# Designing a minibinder against thiamine-phosphate pyrophosphorylase

Our target is thiamine-phosphate pyrophosphorylase from Alphaproteobacteria.

Target sequence: MKLDPFYLIVDNADWVERLVPLGIKLIQLRMKNKNIEIINHHIKRAKNICDKFGAQLVINDYWKIAIDEKCDFIHLGQEDLCNADIPAIRKNGIKFGLSTHDEHELDISMSVSPEYIALGPIYPTILKK

Starting binder sequence: FQLPIPFSEEARESGLMREIWRAYKKVRESGSEEDIEELKELLRKNLKIMGISDEEVEERIEMMMKQLLQLQ

The predicted pose of the binder on its target:
Amino acid sequence: MKLDPFYLIVDNADWVERLVPLGIKLIQLRMKNKNIEIINHHIKRAKNICDKFGAQLVINDYWKIAIDEKCDFIHLGQEDLCNADIPAIRKNGIKFGLSTHDEHELDISMSVSPEYIALGPIYPTILKK
Amino acid sequence: FQLPIPFSEEARESGLMREIWRAYKKVRESGSEEDIEELKELLRKNLKIMGISDEEVEERIEMMMKQLLQLQ
């Protein structure tokens, strides 16, 4: 199976560089609220170490950088999917997973053949926040 | 963040992913033991179609349910 069951998500390349040599096989780099140049630098570092150890790197949101840096797997939310150049992503051999929040988003997601769909967290009835 | 559910072409074509989504929604709305078991059975079916061994299937289901039941 292509997707390792232990799917780790980190917010910086320092964690990728620590964890991948220890045997992590699937890791998503998810950076929010950072300067694009900082994000690009972290993506380059993460790709380098994942390539060295044969780990699967998944880039969250930044599909243009993924193309430029020759990454092969991304994760997109529905808004990012709407704005993404899917033909360009496919042309560059990039696979993707998609967030889904309702049945409409599922239908959209299934129409573009992602590698996975993502189900959101579940709130028990007694928890409100 | 959401739980990634990989799937095979067979699962896509058969409508299994829609069944999983609907079972997930029931768990999200009620959280009942019955709805949780229904979701687990569908996830188990999906993993078996993908060729995951019987031993590993249960480990994966446990991990997935822990993530789904955690607070956001």

Every structure and binding effect we discuss is computed rather than measured.

Trial 1. With P4S, F7I and R18E in place, the binder is predicted to fall far short of the starting design, which we keep. The variant cannot be placed reliably on the target, so we have only the old contacts to go on. The binder's Pro4 rests on target Tyr7 and Tyr116, its Phe7 covers target Met110, Pro114, Tyr116 and Ile117, and its Arg18 forms salt bridges with target Glu103 and Asp107. Disturbing any of these could be costly.

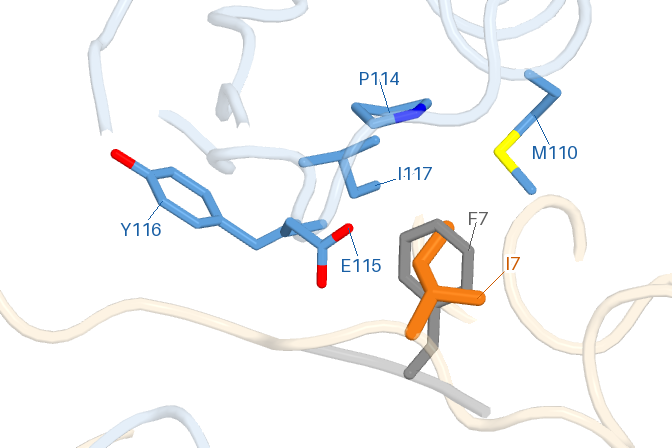
F7I laid onto the earlier design's pose, with the old side chain gray, the new one orange, and target Met110, Pro114, Tyr116 and Ile117 blue. These views use one predicted model apiece and draw its polar contacts as dashes; the text goes by what most predictions agree on, which may be fewer bonds.

Trial 2. Due to R60E, the modelled interaction is undermined, and we stay with the starting design. Arg60, in the binder's fourth helix, lies against target Pro5, whereas glutamate finds no lasting partner. Contacts also shift farther away, with binder Met17 leaving target Met110. Either the shorter reach or the reversed charge could be responsible.

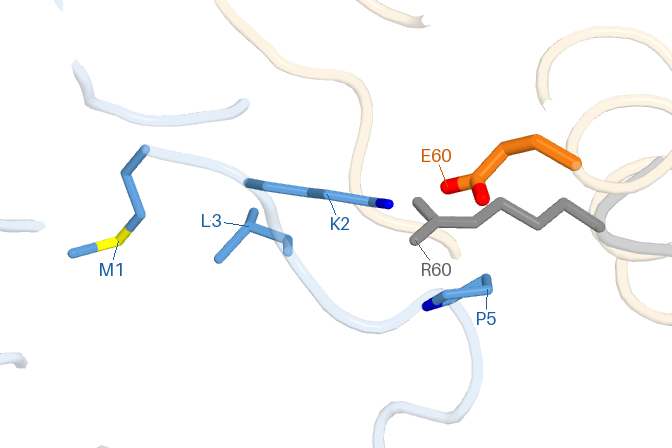
R60E beside target Met1, Lys2, Leu3 and Pro5.

Trial 3. All told, the F7Y variant is predicted to bind more strongly, and it becomes the best design so far. This binder loop residue keeps its ring against target Met110, Pro114 and Tyr116, gives up contact with Ile117, and gains a hydrogen bond to the backbone of Pro114. Tyrosine probably suits the site because its hydroxyl can reach exposed backbone beside a hydrophobic patch.

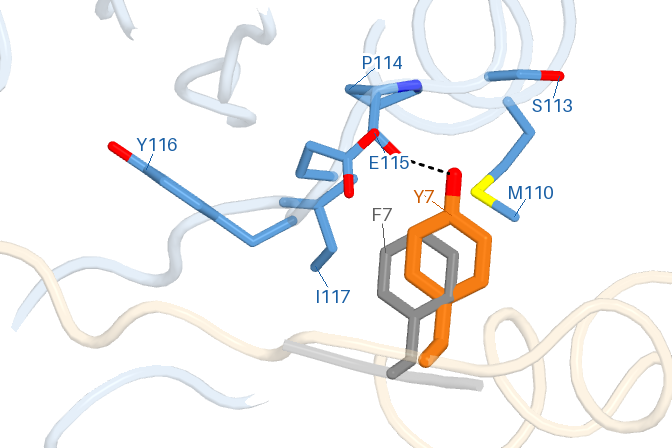
F7Y among target Met110, Pro114, Tyr116 and Ile117.

Trial 4. Introduced together, P6A and R28K leave the predicted affinity about the same, and neither is carried forward. In the binder's strand, Pro6 leans on target Tyr116, which alanine only grazes. In its second helix, Lys28 meets target Ile122 as arginine does. Other contacts with Ile122 are traded, with binder Lys25 arriving as Val27, Leu68 and Leu69 withdraw, so this region may tolerate some rearrangement.

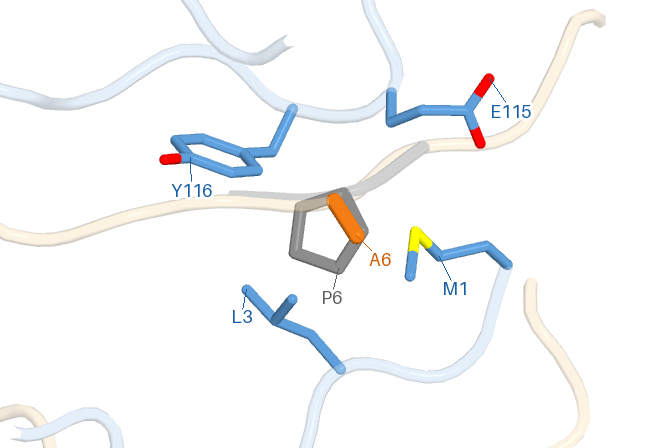
P6A near target Met1, Leu3, Glu115 and Tyr116.

Trial 5. According to the prediction, the variant with L3I, P6K and E29K binds far worse than the best design so far. Binder Ile3 preserves the backbone hydrogen bond with target Leu119, position 6 moves from target Tyr116 to target Leu3, and position 29 remains marginal. Elsewhere, binder Ile5 stops packing against target Ile117, and binder Ile52 and Arg60 lose contacts near the target's N-terminus. The strand may sit less well, but we cannot single out one mutation.

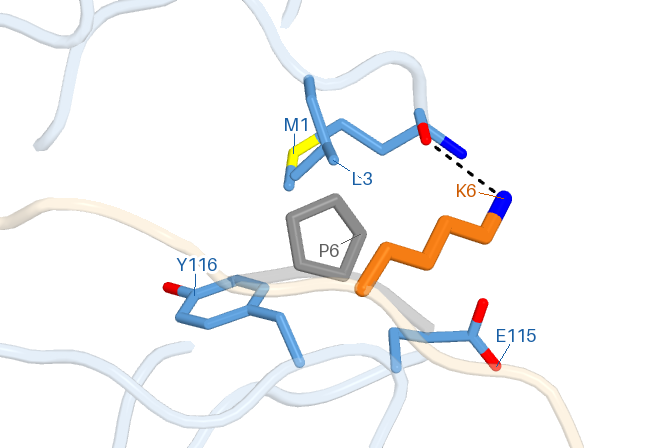
P6K near target Met1, Leu3, Glu115 and Tyr116.

Trial 6. Now we have the binder carrying Q2I and R12K, which roughly matches the best design so far in predicted binding. Binder position 2 exchanges a hydrogen bond to target Ser99 for packing against target Tyr7, Ile9 and His75, possibly an even trade. Binder Lys12 retains arginine's contacts with target Met110 and adds a hydrogen bond to target Ser113. The new contacts bring no net gain, and we adopt neither mutation.

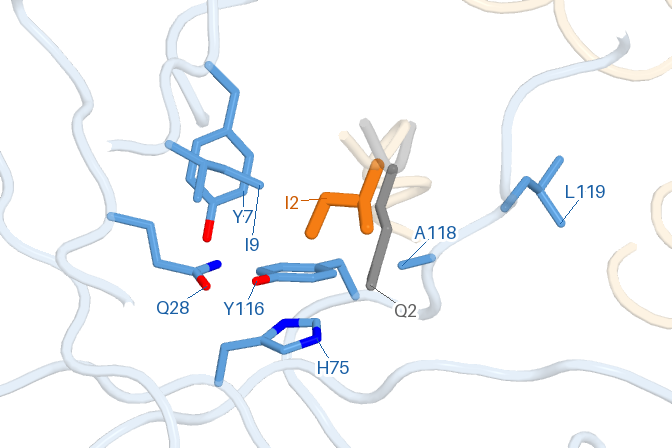
Q2I among target Tyr7, Ile9, His75 and Ala118.

Trial 7. With I52Y and Q67R in place, the binder is expected to outbind the best design so far, and we keep both. Binder Tyr52, in a loop, lies against target Lys2, as isoleucine does. In the binder's fourth helix, Gln67 hardly reaches the target, while the longer arginine donates a hydrogen bond to the backbone of target Tyr7. That bond is a plausible contributor, although the larger ring at position 52 may also help.

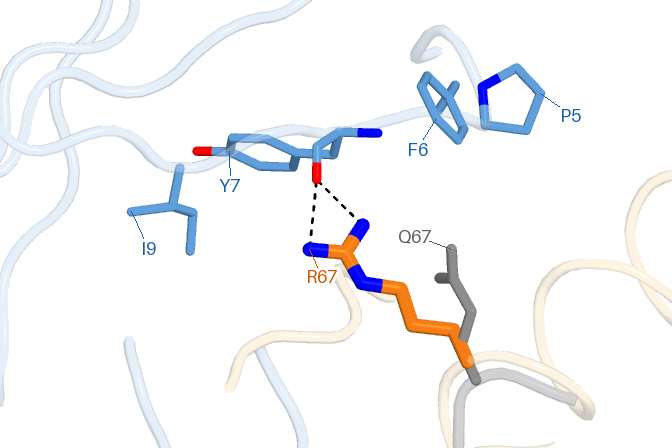
Q67R beside target Pro5, Phe6, Tyr7 and Ile9.

Trial 8. Due to E19Q, G31P and M50Q, the computed interaction is reinforced, and all three go forward. None of these binder positions does more than brush the target before or after, so their own contacts do not explain the gain. The effect may be indirect: binder Tyr7 gains hydrogen bonds to the backbone of target Met110 and Glu115, although the binder's strand loses some packing.

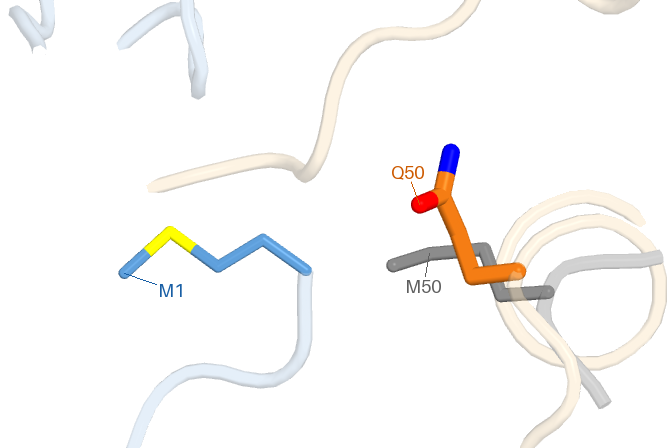
M50Q near target Met1.

Trial 9. All told, the variant with R18Y and I20T is predicted to bind far more weakly. Binder Tyr18 packs against the target helix and hydrogen-bonds to its Asp107, but it cannot replace arginine's salt bridges to target Glu103 and Asp107. Binder Ile20 has little target contact to lose, though threonine might unsettle the binder's own packing. The binder's strand also loses contacts with target Leu119, so the damage may extend beyond charge pairing.

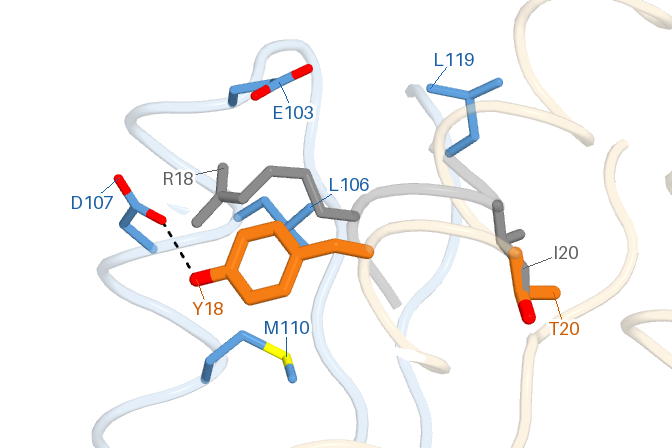
R18Y and I20T with target Glu103, Leu106, Asp107, Met110 and Leu119.

Trial 10. Introduced into the binder, K25W and R60Y compromise the predicted affinity. Binder Lys25 rests on target Ile122, whereas tryptophan merely skims target His101. In the best design so far, binder Arg60 hydrogen-bonds to the backbone of target Leu3; tyrosine lies against that leucine and Pro5 without making the bond. Each aromatic side chain gives up an existing interaction, and either loss could matter.

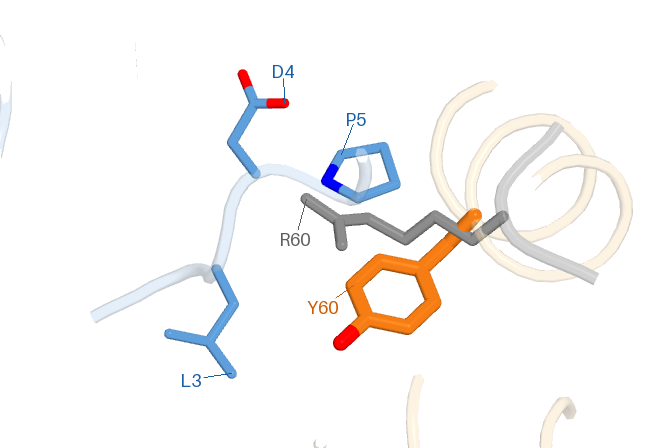
R60Y beside target Leu3, Asp4 and Pro5.

Trial 11. According to the prediction, the variant with W21K, Y24H and Q50D binds far worse than the best design so far. Binder Trp21 spreads over target Asp102, Glu103 and Leu106; lysine gains hydrogen bonds to target Thr100 but leaves Glu103. Binder His24 keeps tyrosine's bond to target Gly120, yet loses the bond to Leu119 and the packing on Ile122. Binder position 50 stays peripheral. Losing two large aromatic surfaces probably outweighs the new polar contacts.

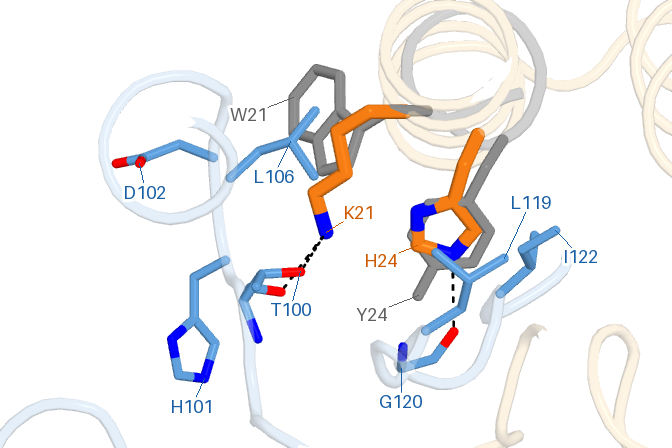
W21K and Y24H with target Thr100, Asp102, Leu106, Leu119, Gly120 and Ile122.

Trial 12. Next comes the binder carrying Y7Q and Y24M, which falls far below the best design so far in modelled binding. Binder Gln7 still hydrogen-bonds to the target backbone, but no longer covers target Met110 or Tyr116. Binder Met24 has no hydroxyl for the backbone of target Leu119 and Gly120, and scarcely meets the surface. The binder's strand also loses its backbone bond to Leu119. Both tyrosines plausibly matter, though we cannot divide the loss between them.

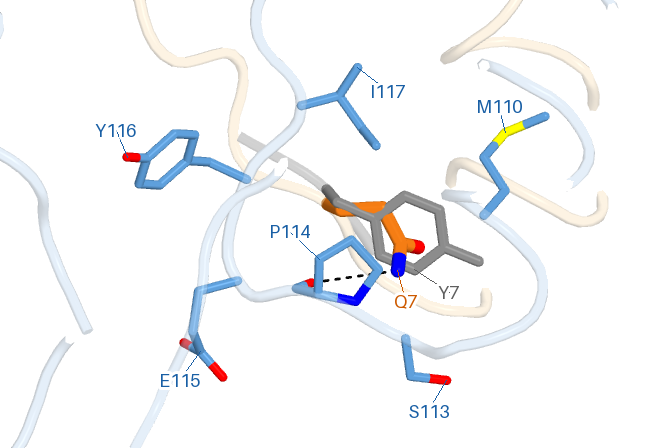
Y7Q among target Met110, Pro114, Glu115, Tyr116 and Ile117.

Trial 13. With R18E and R60D in place, the binder is predicted to underperform the best design so far. Binder Glu18 forfeits the salt bridges and brings a negative charge close to target Asp107, where we would expect repulsion. Binder Asp60 still touches target Pro5, but cannot donate arginine's hydrogen bond to the backbone of target Leu3. Both charge reversals may contribute.

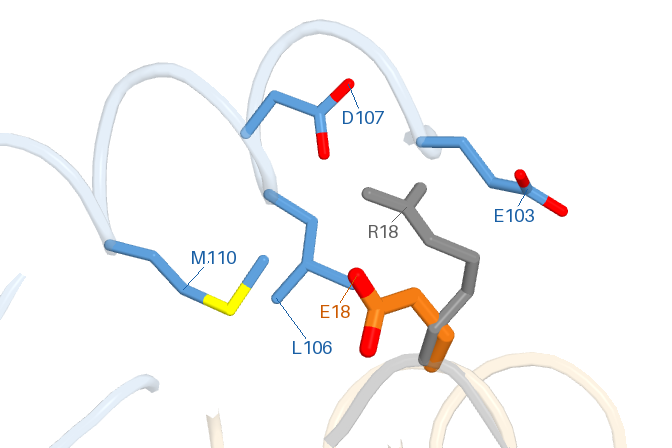
R18E facing target Glu103, Leu106, Asp107 and Met110.

Trial 14. Due to F1W and R60K, the predicted interaction is weakened. Binder Trp1 settles against target Pro121, which phenylalanine only brushes. Binder Lys60 keeps the positive charge and the contact with target Pro5, yet loses the bond to target Leu3. This suggests that arginine's reach and geometry count as well as its charge. However, binder Tyr24 also loses its bond to target Leu119, and F1W may share the responsibility.

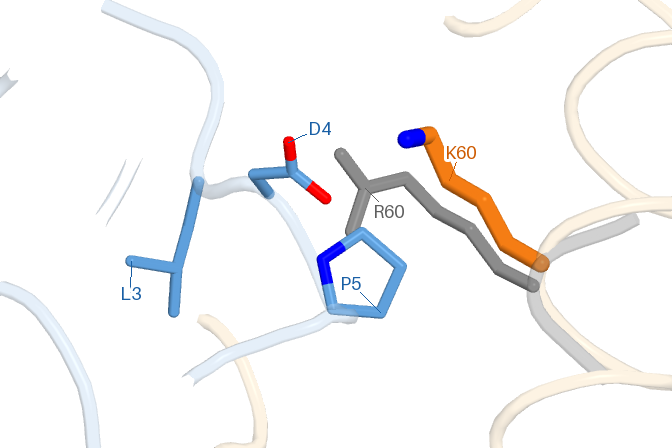
R60K beside target Leu3, Asp4 and Pro5.

Trial 15. All told, the variant with P4K, E9D and M17S is computed to bind far more weakly. No dependable bound arrangement emerges, so its contacts are unknown. In the best design so far, binder Pro4 sits against target Tyr7 and Tyr116, binder Glu9 hydrogen-bonds to target Ser113, and binder Met17 covers target Met110 and Ile117. Putting polar side chains at two hydrophobic contacts is a likely cause.

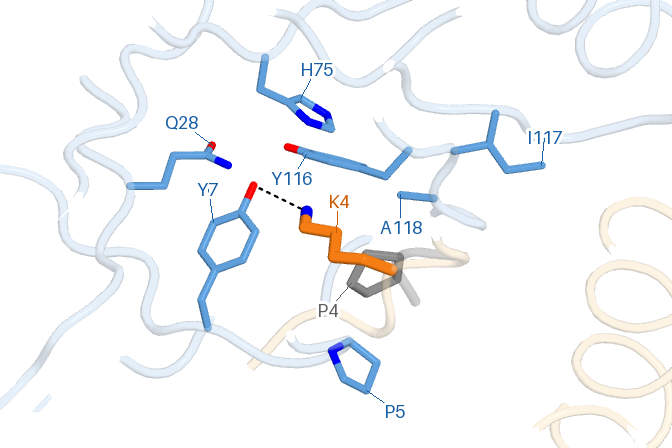
P4K with target Tyr7, His75, Tyr116 and Ala118.

Trial 16. Introduced together, K25Y, E56G and M63Q sharply reduce the predicted affinity. Binder Tyr25 maintains the contact with target Ile122. Binder Gly56 loses glutamate's salt bridge to target Lys2 and may loosen the fourth helix, since glycine is a poor helix former. Binder Gln63 keeps methionine's contact with target Pro5 but loses Phe6. The lost contacts point toward the fourth helix, although no mutation is tested alone.

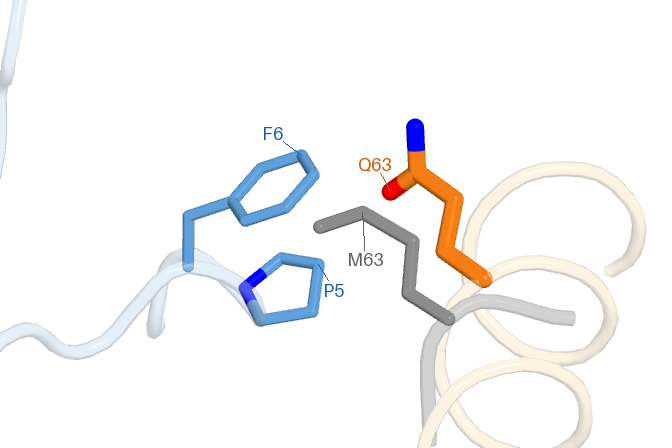
M63Q beside target Pro5 and Phe6.

Trial 17. According to the prediction, the I5T variant binds worse than the best design so far. Binder Ile5 pairs its backbone with target Ile117 and presses its side chain against target Leu119. Threonine preserves the backbone bond but loses the packing. Both residues are beta-branched and suit a strand, so the cost probably comes from threonine being smaller and more polar.

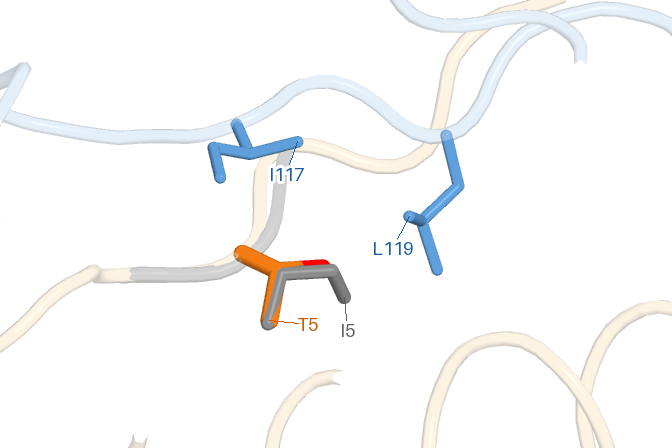
I5T against target Ile117 and Leu119.

Trial 18. Now take the binder carrying I5F, which is predicted to underperform the best design so far by a wide margin. Binder Phe5 also keeps the bond with target Ile117 and loses the packing on Leu119. In addition, binder Leu3 loses its backbone bond to target Leu119, and binder Tyr24 loses its hold on target Gly120 and Ile122. The ring seems too bulky, which, together with threonine's result, suggests that this site selects for shape as well as hydrophobicity.

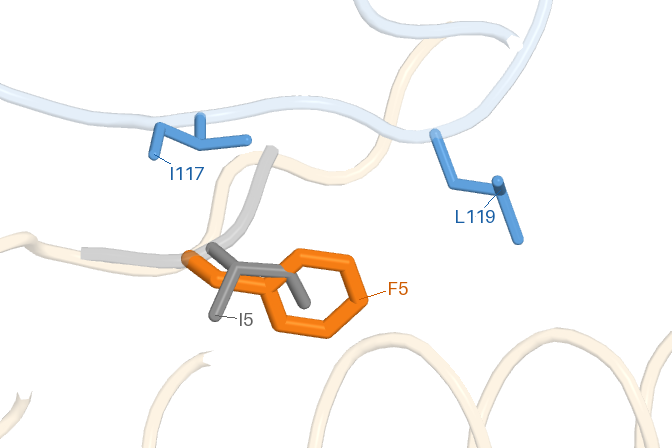
I5F against target Ile117 and Leu119.

The best design overall comes from trial 8. It carries F7Y, E19Q, G31P, M50Q, I52Y and Q67R, has a confidently modelled interface, and is predicted to bind far better than the starting design.

Final binder sequence: FQLPIPYSEEARESGLMRQIWRAYKKVRESPSEEDIEELKELLRKNLKIQGYSDEEVEERIEMMMKRLLQLQ

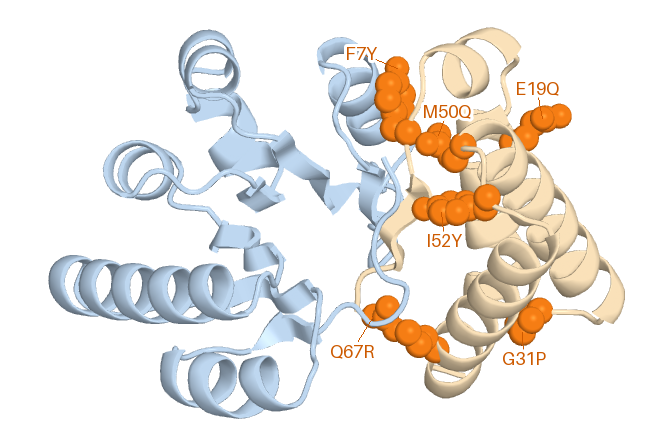
The whole final complex, with the target pale blue, the binder pale orange, and the side chains that differ from the start as orange spheres.

So what does this target want? The predictions favor a binder strand whose positions 3 and 5 pair with the backbone of target Leu119 and Ile117. In that strand, Pro4 meets the target's tyrosines, and position 5 does best with the compact, hydrophobic isoleucine. They also favor tyrosines at binder positions 7 and 24, where ring packing comes with hydrogen bonds to the target backbone; the evidence is most direct at position 7.

Along the target helix, the preferred binder offers Met17 and Trp21 for packing, and Arg18 and Arg22 for the acidic patch formed by target Glu103 and Asp107. Near the target's N-terminus, it offers Glu56 for a salt bridge, Tyr52 and Arg60 for hydrogen bonds to the backbone, and Met63 for hydrophobic contact. Many of these preferences rest on grouped mutations, and that for Arg22 on contacts alone.

The predictions argue against acidic residues at binder positions 18 and 60, a polar or bulky residue at position 5, and stripping the rings from positions 4, 7, 21 and 24. They also caution against trading an established salt bridge or a bond to the target backbone for extra packing.